# Mutating a minibinder against CtsR

The target is CtsR, a transcriptional regulator of heat-shock genes in Bacillota. The sequence used may cover only one domain.

Target sequence: MANEIEKYLKRLLEGQRDGCLEIKRNDLAEVFMCVPSQINYVLETRFTHAQGYHVESRRGGGGYIKIVKLGVKEDEDLLTMVNSTVGKMISQQSGEGLIKRLEEEGFLTKRESILIRSIIDRNTLVLDLPDRDLIRARILRVVLISLLREDL

Starting binder, 93 residues with three helices: SERAFRETGRRALAYLLALFRLEAQTAALRGGQPEPEEDNQEAEDQQDQQLPPANQQRVQQLKQQNKEAGFQAVYFIEKFARMRRERRRAARQ

Co-folded model of the target and the binder:
Amino acid sequence: MANEIEKYLKRLLEGQRDGCLEIKRNDLAEVFMCVPSQINYVLETRFTHAQGYHVESRRGGGGYIKIVKLGVKEDEDLLTMVNSTVGKMISQQSGEGLIKRLEEEGFLTKRESILIRSIIDRNTLVLDLPDRDLIRARILRVVLISLLREDL
Amino acid sequence: SERAFRETGRRALAYLLALFRLEAQTAALRGGQPEPEEDNQEAEDQQDQQLPPANQQRVQQLKQQNKEAGFQAVYFIEKFARMRRERRRAARQ
């Protein structure tokens, strides 16, 4: 179910020339005959800043979801995107999404991606939340910024 | 200095390796329990609560050591990257 919702939303978003999709939450739940919490799960896990998306929810009047595809256009935008995407805390799923995106776009080698994923893994970072997500974010930020800066 | 630069890199590596050693020690105390597929603090707490009390105490100690090693790794990686950047700028002038 979640994979089908994700694919549907990405297909609709690809059809938008400005990379911005607005859709009523109830309409989406009706299409998939699911509860709103399942829609929220998909938005929170599959449409993260790490994966190149920004999601806004608007309340009142039937509830709208706004999904924006974030682009990487310049080196300065890349480093800013990494800093804002990682944030103060990052889940393993979001961190792995960012790493995969950077590898697919050619900014990380496969060897670098494997190493970084190993370092941020919950089995490597054996500590409780929220500190695990805090340390993950700090490690991920410093490693990625160091690798992506051309003047390094 | 060159010695300070190399030592900073060695410390960064040492703390990263400490994370993997602490992982191995923790896994041994948790014996056979399934590794989580997602972050769920409540489920992780329940799994640890089923361990013998001595193992529960040691896991908490290792979690604290892992936290310290993680912050130290961040510190030395960032310092090493800064020193490397400064040395490259000096070499270009």
């Amino acid at each position: 179910m979640a994979n089908e919702i994700e694919k549907y939303l990405k297909r609709l978003l690809e059809g938008q020339r400005d990379g911005c999709l607005e859709i009523k939450r109830n309409d989406l739940a009706e299409v998939f005959m699911c509860v709103p919490s399942q829609i929220n799960y998909v938005l929170e896990t599959r449409f993260t800043h790490a994966q190149g998306y920004h999601v806004e929810s608007r309340r009142g009047g039937g509830g709208y979801i706004k999904i924006v595809k974030l682009g990487v256009k310049e080196d300065e935008d890349l480093l800013t995107m990494v800093n804002s995407t990682v944030g103060k805390m990052i889940s393993q799923q979001s961190g792995e999404g960012l790493i995969k995106r950077l590898e697919e776009e050619g900014f990380l080698t496969k060897r670098e991606s494997i190493l970084i994923r190993s370092i941020i893994d919950r089995n490597t970072l054996v500590l409780d939340l929220p500190d695990r997500d805090l340390i993950r974010a700090r490690i991920l930020r410093v490693v990625l910024i160091s690798l992506l800066r051309e003047d390094l | 200095s060159e010695r300070a630069f190399r030592e900073t890199g060695r410390r960064a590596l040492a703390y990263l390796l400490a994370l993997f050693r602490l992982e191995a020690q923790t896994a041994a105390l948790r014996g056979g329990q399934p590794e989580p597929e997602e972050d769920n603090q409540e489920a992780e707490d329940q799994q640890d609560q089923q361990l013998p009390p001595a193992n529960q105490q040691r896991v908490q100690q290792l979690k604290q050591q892992n936290k310290e090693a993680g912050f130290q790794a961040v510190y030395f990686i960032e310092k090493f990257a800064r020193m490397r950047r400064e040395r490259r700028r000096a070499a270009r002038q």

The site centres on a target loop running from Arg122 to Leu129 and the helix that follows it. The loop exposes Val126 and Leu127 beside Asp128, while the helix presents charged residues, including Asp131 and Arg132, and the hydrophobic Leu134, Ile135, Ile139 and Val142.

All structures and outcomes here are computed predictions, plausible but untested by experiment. Every mutation is in the binder, and each variant is built from and compared with the running best.

## 1. Position 78

Leucine in place of Glu78 ranks far worse than the start. The glutamate, on binder helix 3, rests against target Val142. Leucine might seem a natural partner for valine, but the variant cannot be placed reliably on the target, so contacts cannot explain the loss.

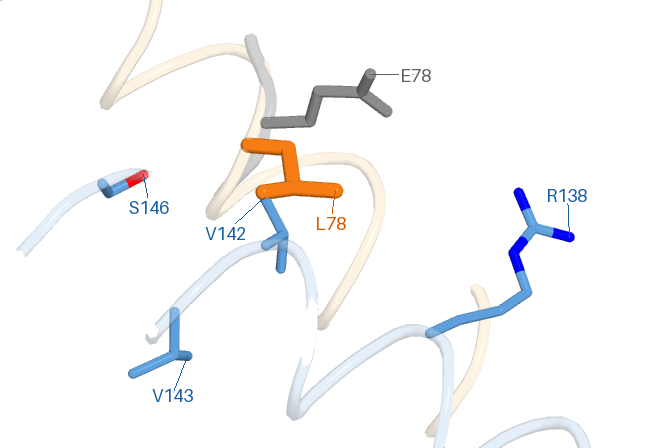
Leucine (orange) in place of Glu78 (gray), laid onto the earlier pose, with target Arg138, Val142, Val143 and Ser146 (blue). Only one of the repeated predictions is pictured each time, with dashes for its possible hydrogen bonds; the discussion ignores those that don't recur across predictions.

## 2. Position 38

Aspartate in place of Glu38 leaves predicted binding about the same. The glutamate, in a binder loop, only grazes target Arg122. The aspartate hydrogen-bonds to target Tyr41 and Gln93 and forms a salt bridge with target Arg46, yet these additions bring no net benefit. Glu38 stays.

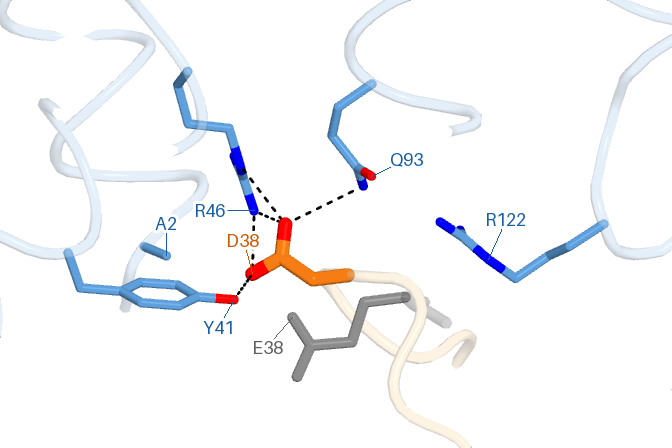
Aspartate in place of Glu38, with target Tyr41, Arg46, Gln93 and Arg122.

## 3. Position 30

Methionine in place of Arg30 is predicted to weaken binding. The arginine, on helix 1, makes only marginal contact with target Val126, and the variant has no dependable modelled pose. The cause is unclear, and the start remains the running best.

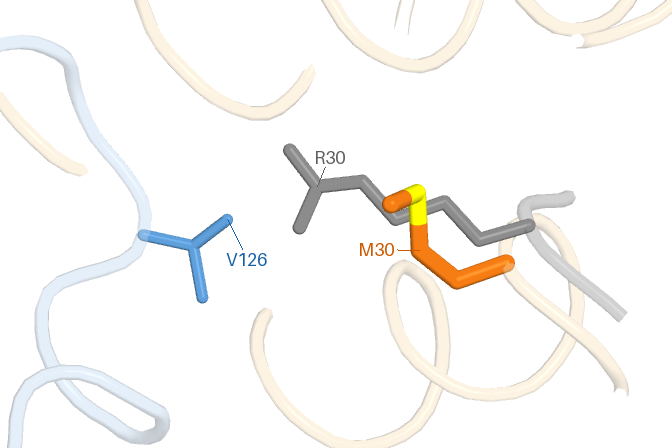
Methionine in place of Arg30, with target Val126.

## 4. Positions 26 and 71

Valine in place of Thr26, together with tryptophan in place of Phe71, ranks far better. On helix 1, valine keeps threonine's contact with target Val126 while exchanging a hydroxyl for a methyl. On helix 3, tryptophan retains the packing against target Leu134 and Ile135 and adds packing and a hydrogen bond to Asp131, a bond phenylalanine's ring cannot donate.

Either mutation could contribute, and this variant does not separate them. Both enter the running best.

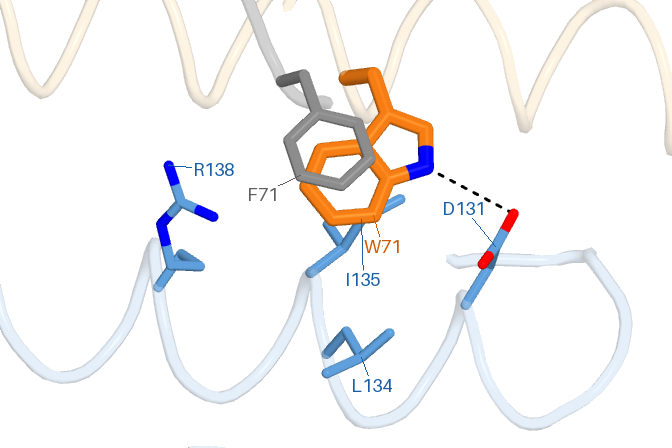
Tryptophan in place of Phe71, with target Asp131, Leu134, Ile135 and Arg138.

## 5. Position 71

Leucine in place of Trp71 gives a poorer predicted binder. Leucine touches only target Ile135, giving up Leu134 and the hydrogen bond to Asp131. Hydrophobicity alone seems insufficient here, where the indole offers both a broad surface and a hydrogen-bond donor.

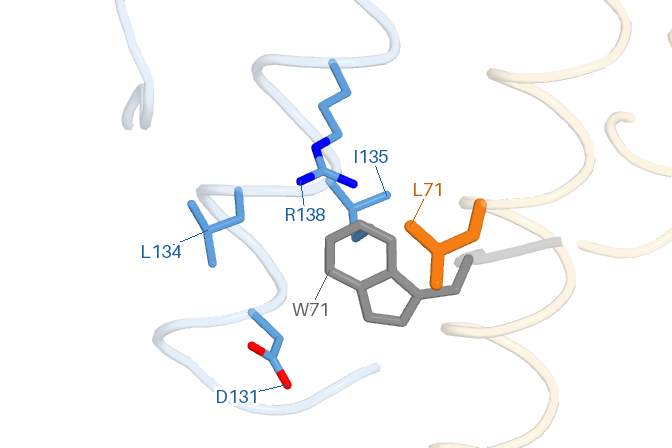
Leucine in place of Trp71, with target Asp131, Leu134, Ile135 and Arg138.

## 6. Position 63

With arginine in place of Lys63, predicted binding is weaker. The helix 3 lysine lies along target Val126 and Leu127 and pairs with Asp128. Arginine keeps the salt bridge and adds a hydrogen bond to the Val126 backbone, but leaves Leu127, while binder Val26 loses contact with Val126. The bulkier tip may disturb packing around this loop.

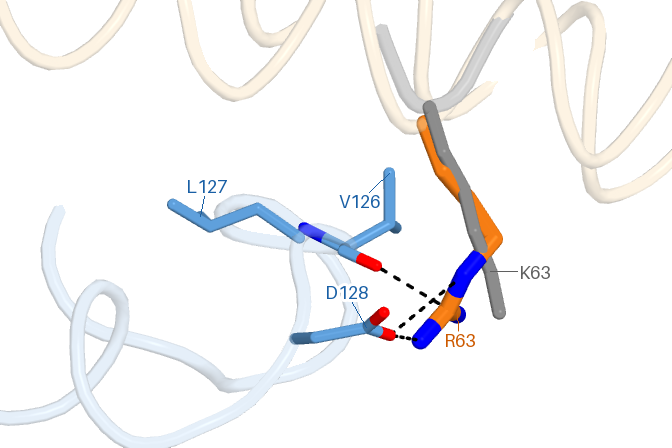
Arginine in place of Lys63, the old binder laid onto the new pose, with target Val126, Leu127 and Asp128.

## 7. Position 84

Glutamine in place of Arg84 ranks about the same. The arginine, late in helix 3, merely brushes target Ser146 and Glu150, and glutamine finds no lasting partner. The position appears peripheral, and the mutation is not kept.

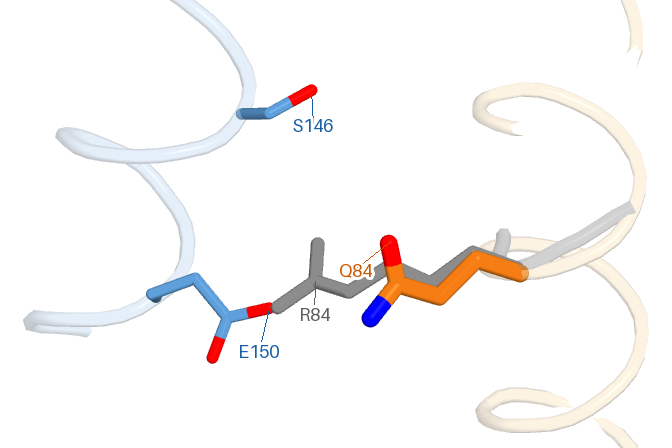
Glutamine in place of Arg84, with target Ser146 and Glu150.

## 8. Positions 35 and 71

Asparagine in place of Glu35, with phenylalanine in place of Trp71, is far inferior by the score. In the binder loop, asparagine preserves the hydrogen bond to target Asn123 and removes a negative charge near Asp121. Phenylalanine still meets target Leu134 and Ile135 but loses Asp131. That loss echoes variant 5 and is a plausible cause, although asparagine may share the blame.

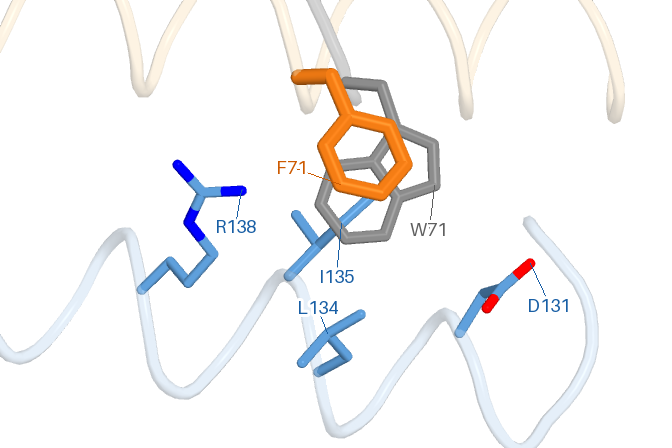
Phenylalanine in place of Trp71, with target Asp131, Leu134, Ile135 and Arg138.

## 9. Position 33

Leucine in place of Gln33 makes no appreciable difference to the ranking. Neither side chain at this loop position consistently reaches the target, so the added hydrophobic surface probably has nothing to bury against. Gln33 is retained.

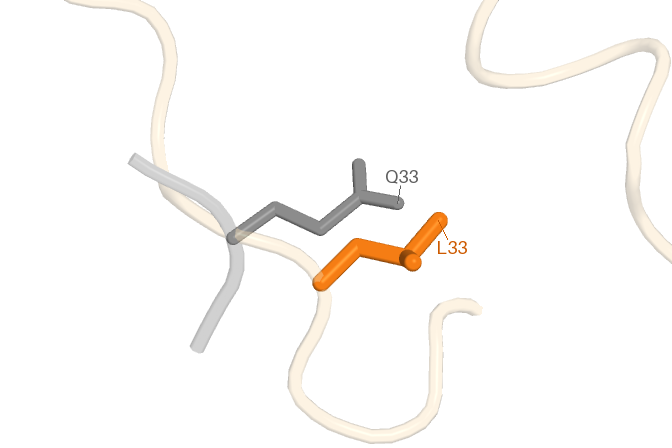
Leucine in place of Gln33, with no target residue near enough to draw.

## 10. Position 38

Threonine in place of Glu38 is about level with the running best. In that design's model, glutamate hydrogen-bonds to target Tyr41, whereas threonine only skims target Arg122. As in variant 2, the polar contacts of this side chain seem to count for little, and Glu38 stays.

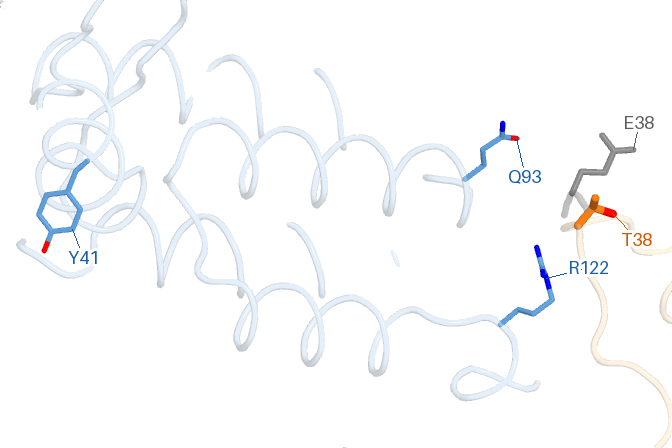
Threonine in place of Glu38, with target Tyr41, Gln93 and Arg122.

## 11. Position 66

Isoleucine in place of Asn66 ranks worse. From helix 3, asparagine contacts target Val126 and hydrogen-bonds to the backbone of Thr124. Isoleucine lies against Val126 and Leu127 but cannot supply that bond. The target loop seems to need a polar partner for its backbone, even among hydrophobic side chains.

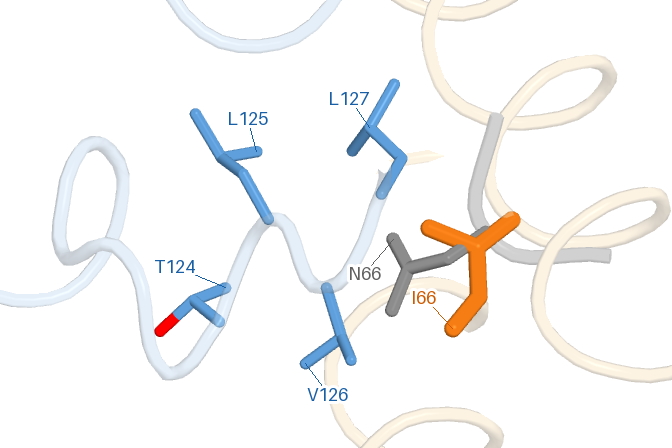
Isoleucine in place of Asn66, with target Thr124, Leu125, Val126 and Leu127.

## 12. Position 39

Glutamate in place of Asp39 is predicted to strengthen binding. The loop aspartate forms salt bridges with target Arg122, Arg132 and Arg136 and a hydrogen bond to the backbone of target Gln92. Glutamate keeps all but the Arg122 bridge and now packs against Gln92 and Arg122. Elsewhere, binder Glu38 and Asn66 each gain a hydrogen bond.

The extra methylene may let the charge reach the arginines while the surrounding binder settles more comfortably. Glu39 joins the running best.

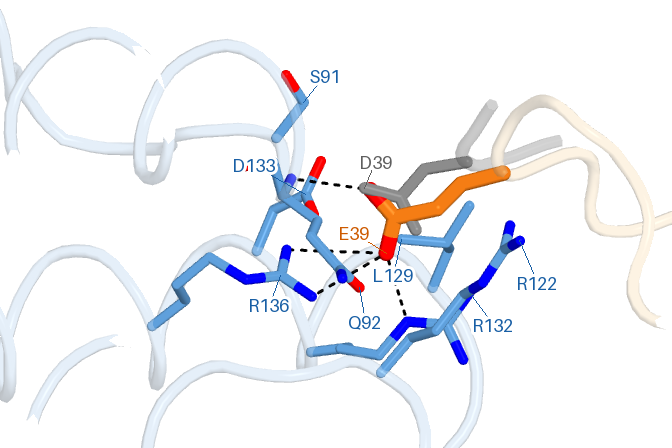
Glutamate in place of Asp39, with target Gln92, Arg122, Arg132, Asp133 and Arg136.

## 13. Positions 35 and 41

Isoleucine in place of Glu35, with leucine in place of Gln41, makes a much poorer predicted binder. Isoleucine still contacts target Arg122 but forfeits the salt bridge to it and the hydrogen bond to Asn123. On helix 2, leucine replaces glutamine's hydrogen bonds to target Asp128 and the Leu129 backbone with packing on Leu129. The lost polar contacts probably matter, though the share of each position is unknown.

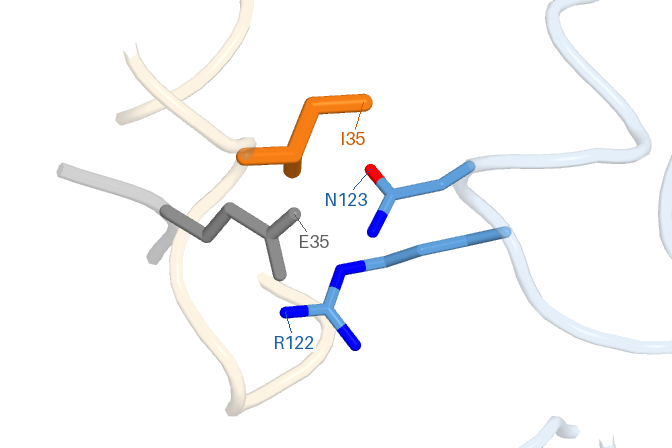
Isoleucine in place of Glu35, with target Arg122 and Asn123.

## 14. Positions 23 and 78

Glutamine in place of Glu23, with tyrosine in place of Glu78, ranks far worse. On helix 1, glutamine stays against target Asn123 and Thr124 but drops the hydrogen bond to Thr124. Glu78 pairs with target Arg138 in the running best, while tyrosine lacks that bridge and hardly reaches Val142. Binder Trp71 also loses its hydrogen bond. Variant 1 casts suspicion on position 78, but the two mutations are not separated here.

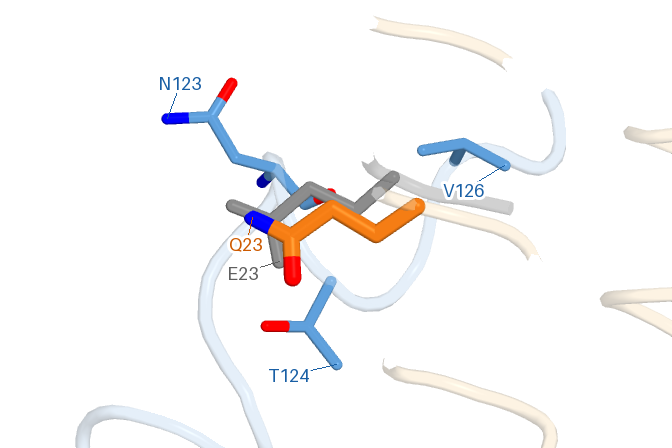
Glutamine in place of Glu23, with target Asn123, Thr124 and Val126.

## 15. Position 67

Tryptophan in place of Lys67 is predicted to weaken binding greatly. Both helix 3 side chains contact target Leu127 and Asp131, but lysine's salt bridge to Asp131 becomes a hydrogen bond from a neutral ring. Binder Trp71 also loses its own bond to that aspartate. The second indole may compete with the first while leaving the acid without its countercharge.

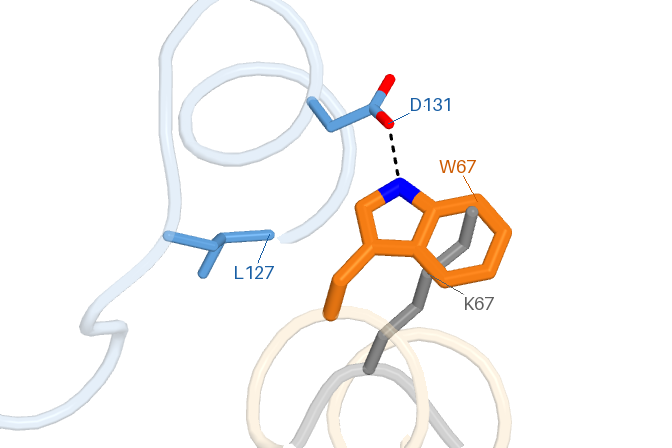
Tryptophan in place of Lys67, with target Leu127 and Asp131.

## 16. Position 26

Serine in place of Val26 is inferior by the score. Serine still touches target Val126, but a small polar side chain probably covers that hydrophobic residue less well. Farther away, binder Asn66 loses its hydrogen bond to the target Leu127 backbone.

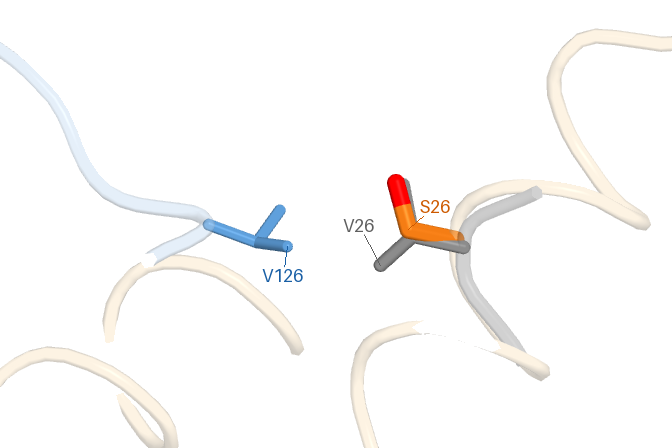
Serine in place of Val26, with target Val126.

## 17. Positions 44 and 88

With tryptophan in place of both Glu44 and Arg88, predicted binding is weaker. On helix 2, Trp44 trades a salt bridge with target Arg132 for packing on Arg122, and binder Glu39 loses both its salt bridges. Near the end of helix 3, Trp88 keeps contact with target Leu152 and shifts a hydrogen bond from its backbone to that of Asp151. Disruption around the arginines is a likely cause, though neither mutation is tested alone.

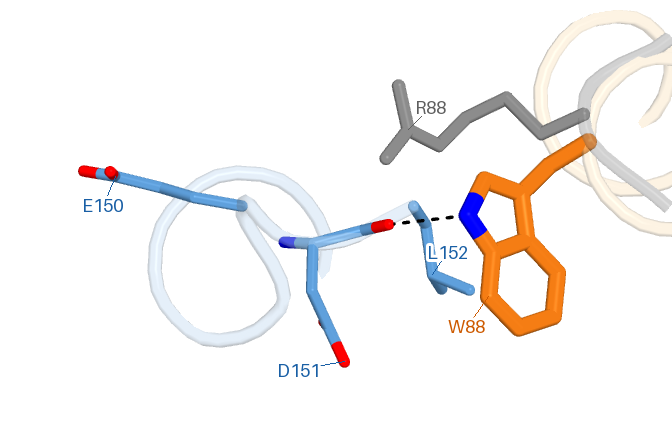
Tryptophan in place of Arg88, with target Glu150, Asp151 and Leu152.

## 18. Position 23

Glycine in place of Glu23 ranks better. Glutamate lies against target Asn123 and Thr124 and hydrogen-bonds to the latter, while glycine scarcely touches either. However, binder Leu19 now reaches target Leu125. Removing the side chain may let helix 1 sit closer to the loop, although the contacts explain the gain only partly. Gly23 is carried forward.

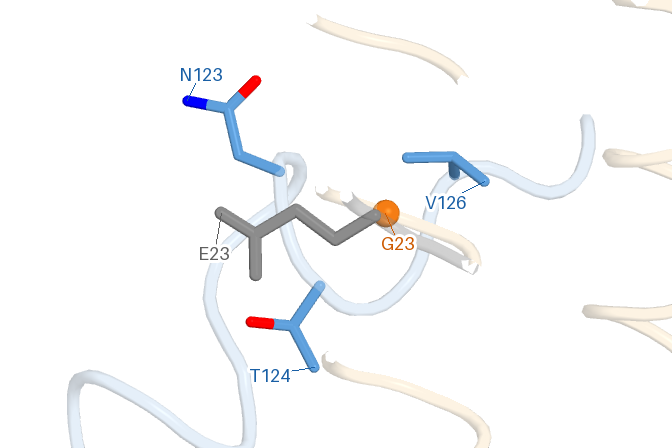
Glycine in place of Glu23, with target Asn123, Thr124 and Val126.

## The resulting design

Variant 18 is the overall best. It carries Gly23, Val26, Glu39 and Trp71, ranks far better than the start, and has a confidently predicted interface.

Final sequence: SERAFRETGRRALAYLLALFRLGAQVAALRGGQPEPEEENQEAEDQQDQQLPPANQQRVQQLKQQNKEAGWQAVYFIEKFARMRRERRRAARQ

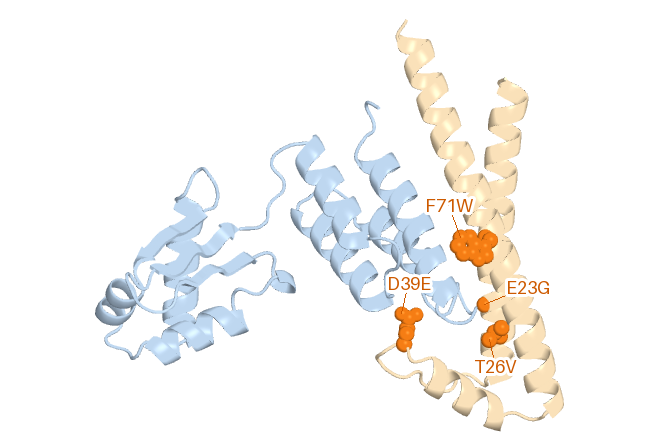
The final complex, with the target pale blue, the binder pale orange and side chains that differ from the start as orange spheres.

## What CtsR wants from a binder

Along the target loop, the predictions favor valine over serine at binder position 26, glycine over glutamate at 23, lysine over arginine at 63, and an asparagine at 66 to hydrogen-bond to the backbone.

Along the target helix, they favor binder Lys67 and Trp71, which offer target Asp131 a charge and a hydrogen bond while the indole covers Leu134 and Ile135. Binder Glu78 is best retained beside target Arg138 and Val142. At the target's arginine cluster, glutamate is preferred to aspartate at binder position 39. Binder Glu35, Gln41 and Glu44 also look worth keeping, though that evidence comes only from paired mutations.

The substitutions tried at binder positions 33, 38 and 84 make little difference. The predictions chiefly disfavor exchanging well-placed charged or hydrogen-bonding side chains for hydrophobic bulk, even beside hydrophobic target residues.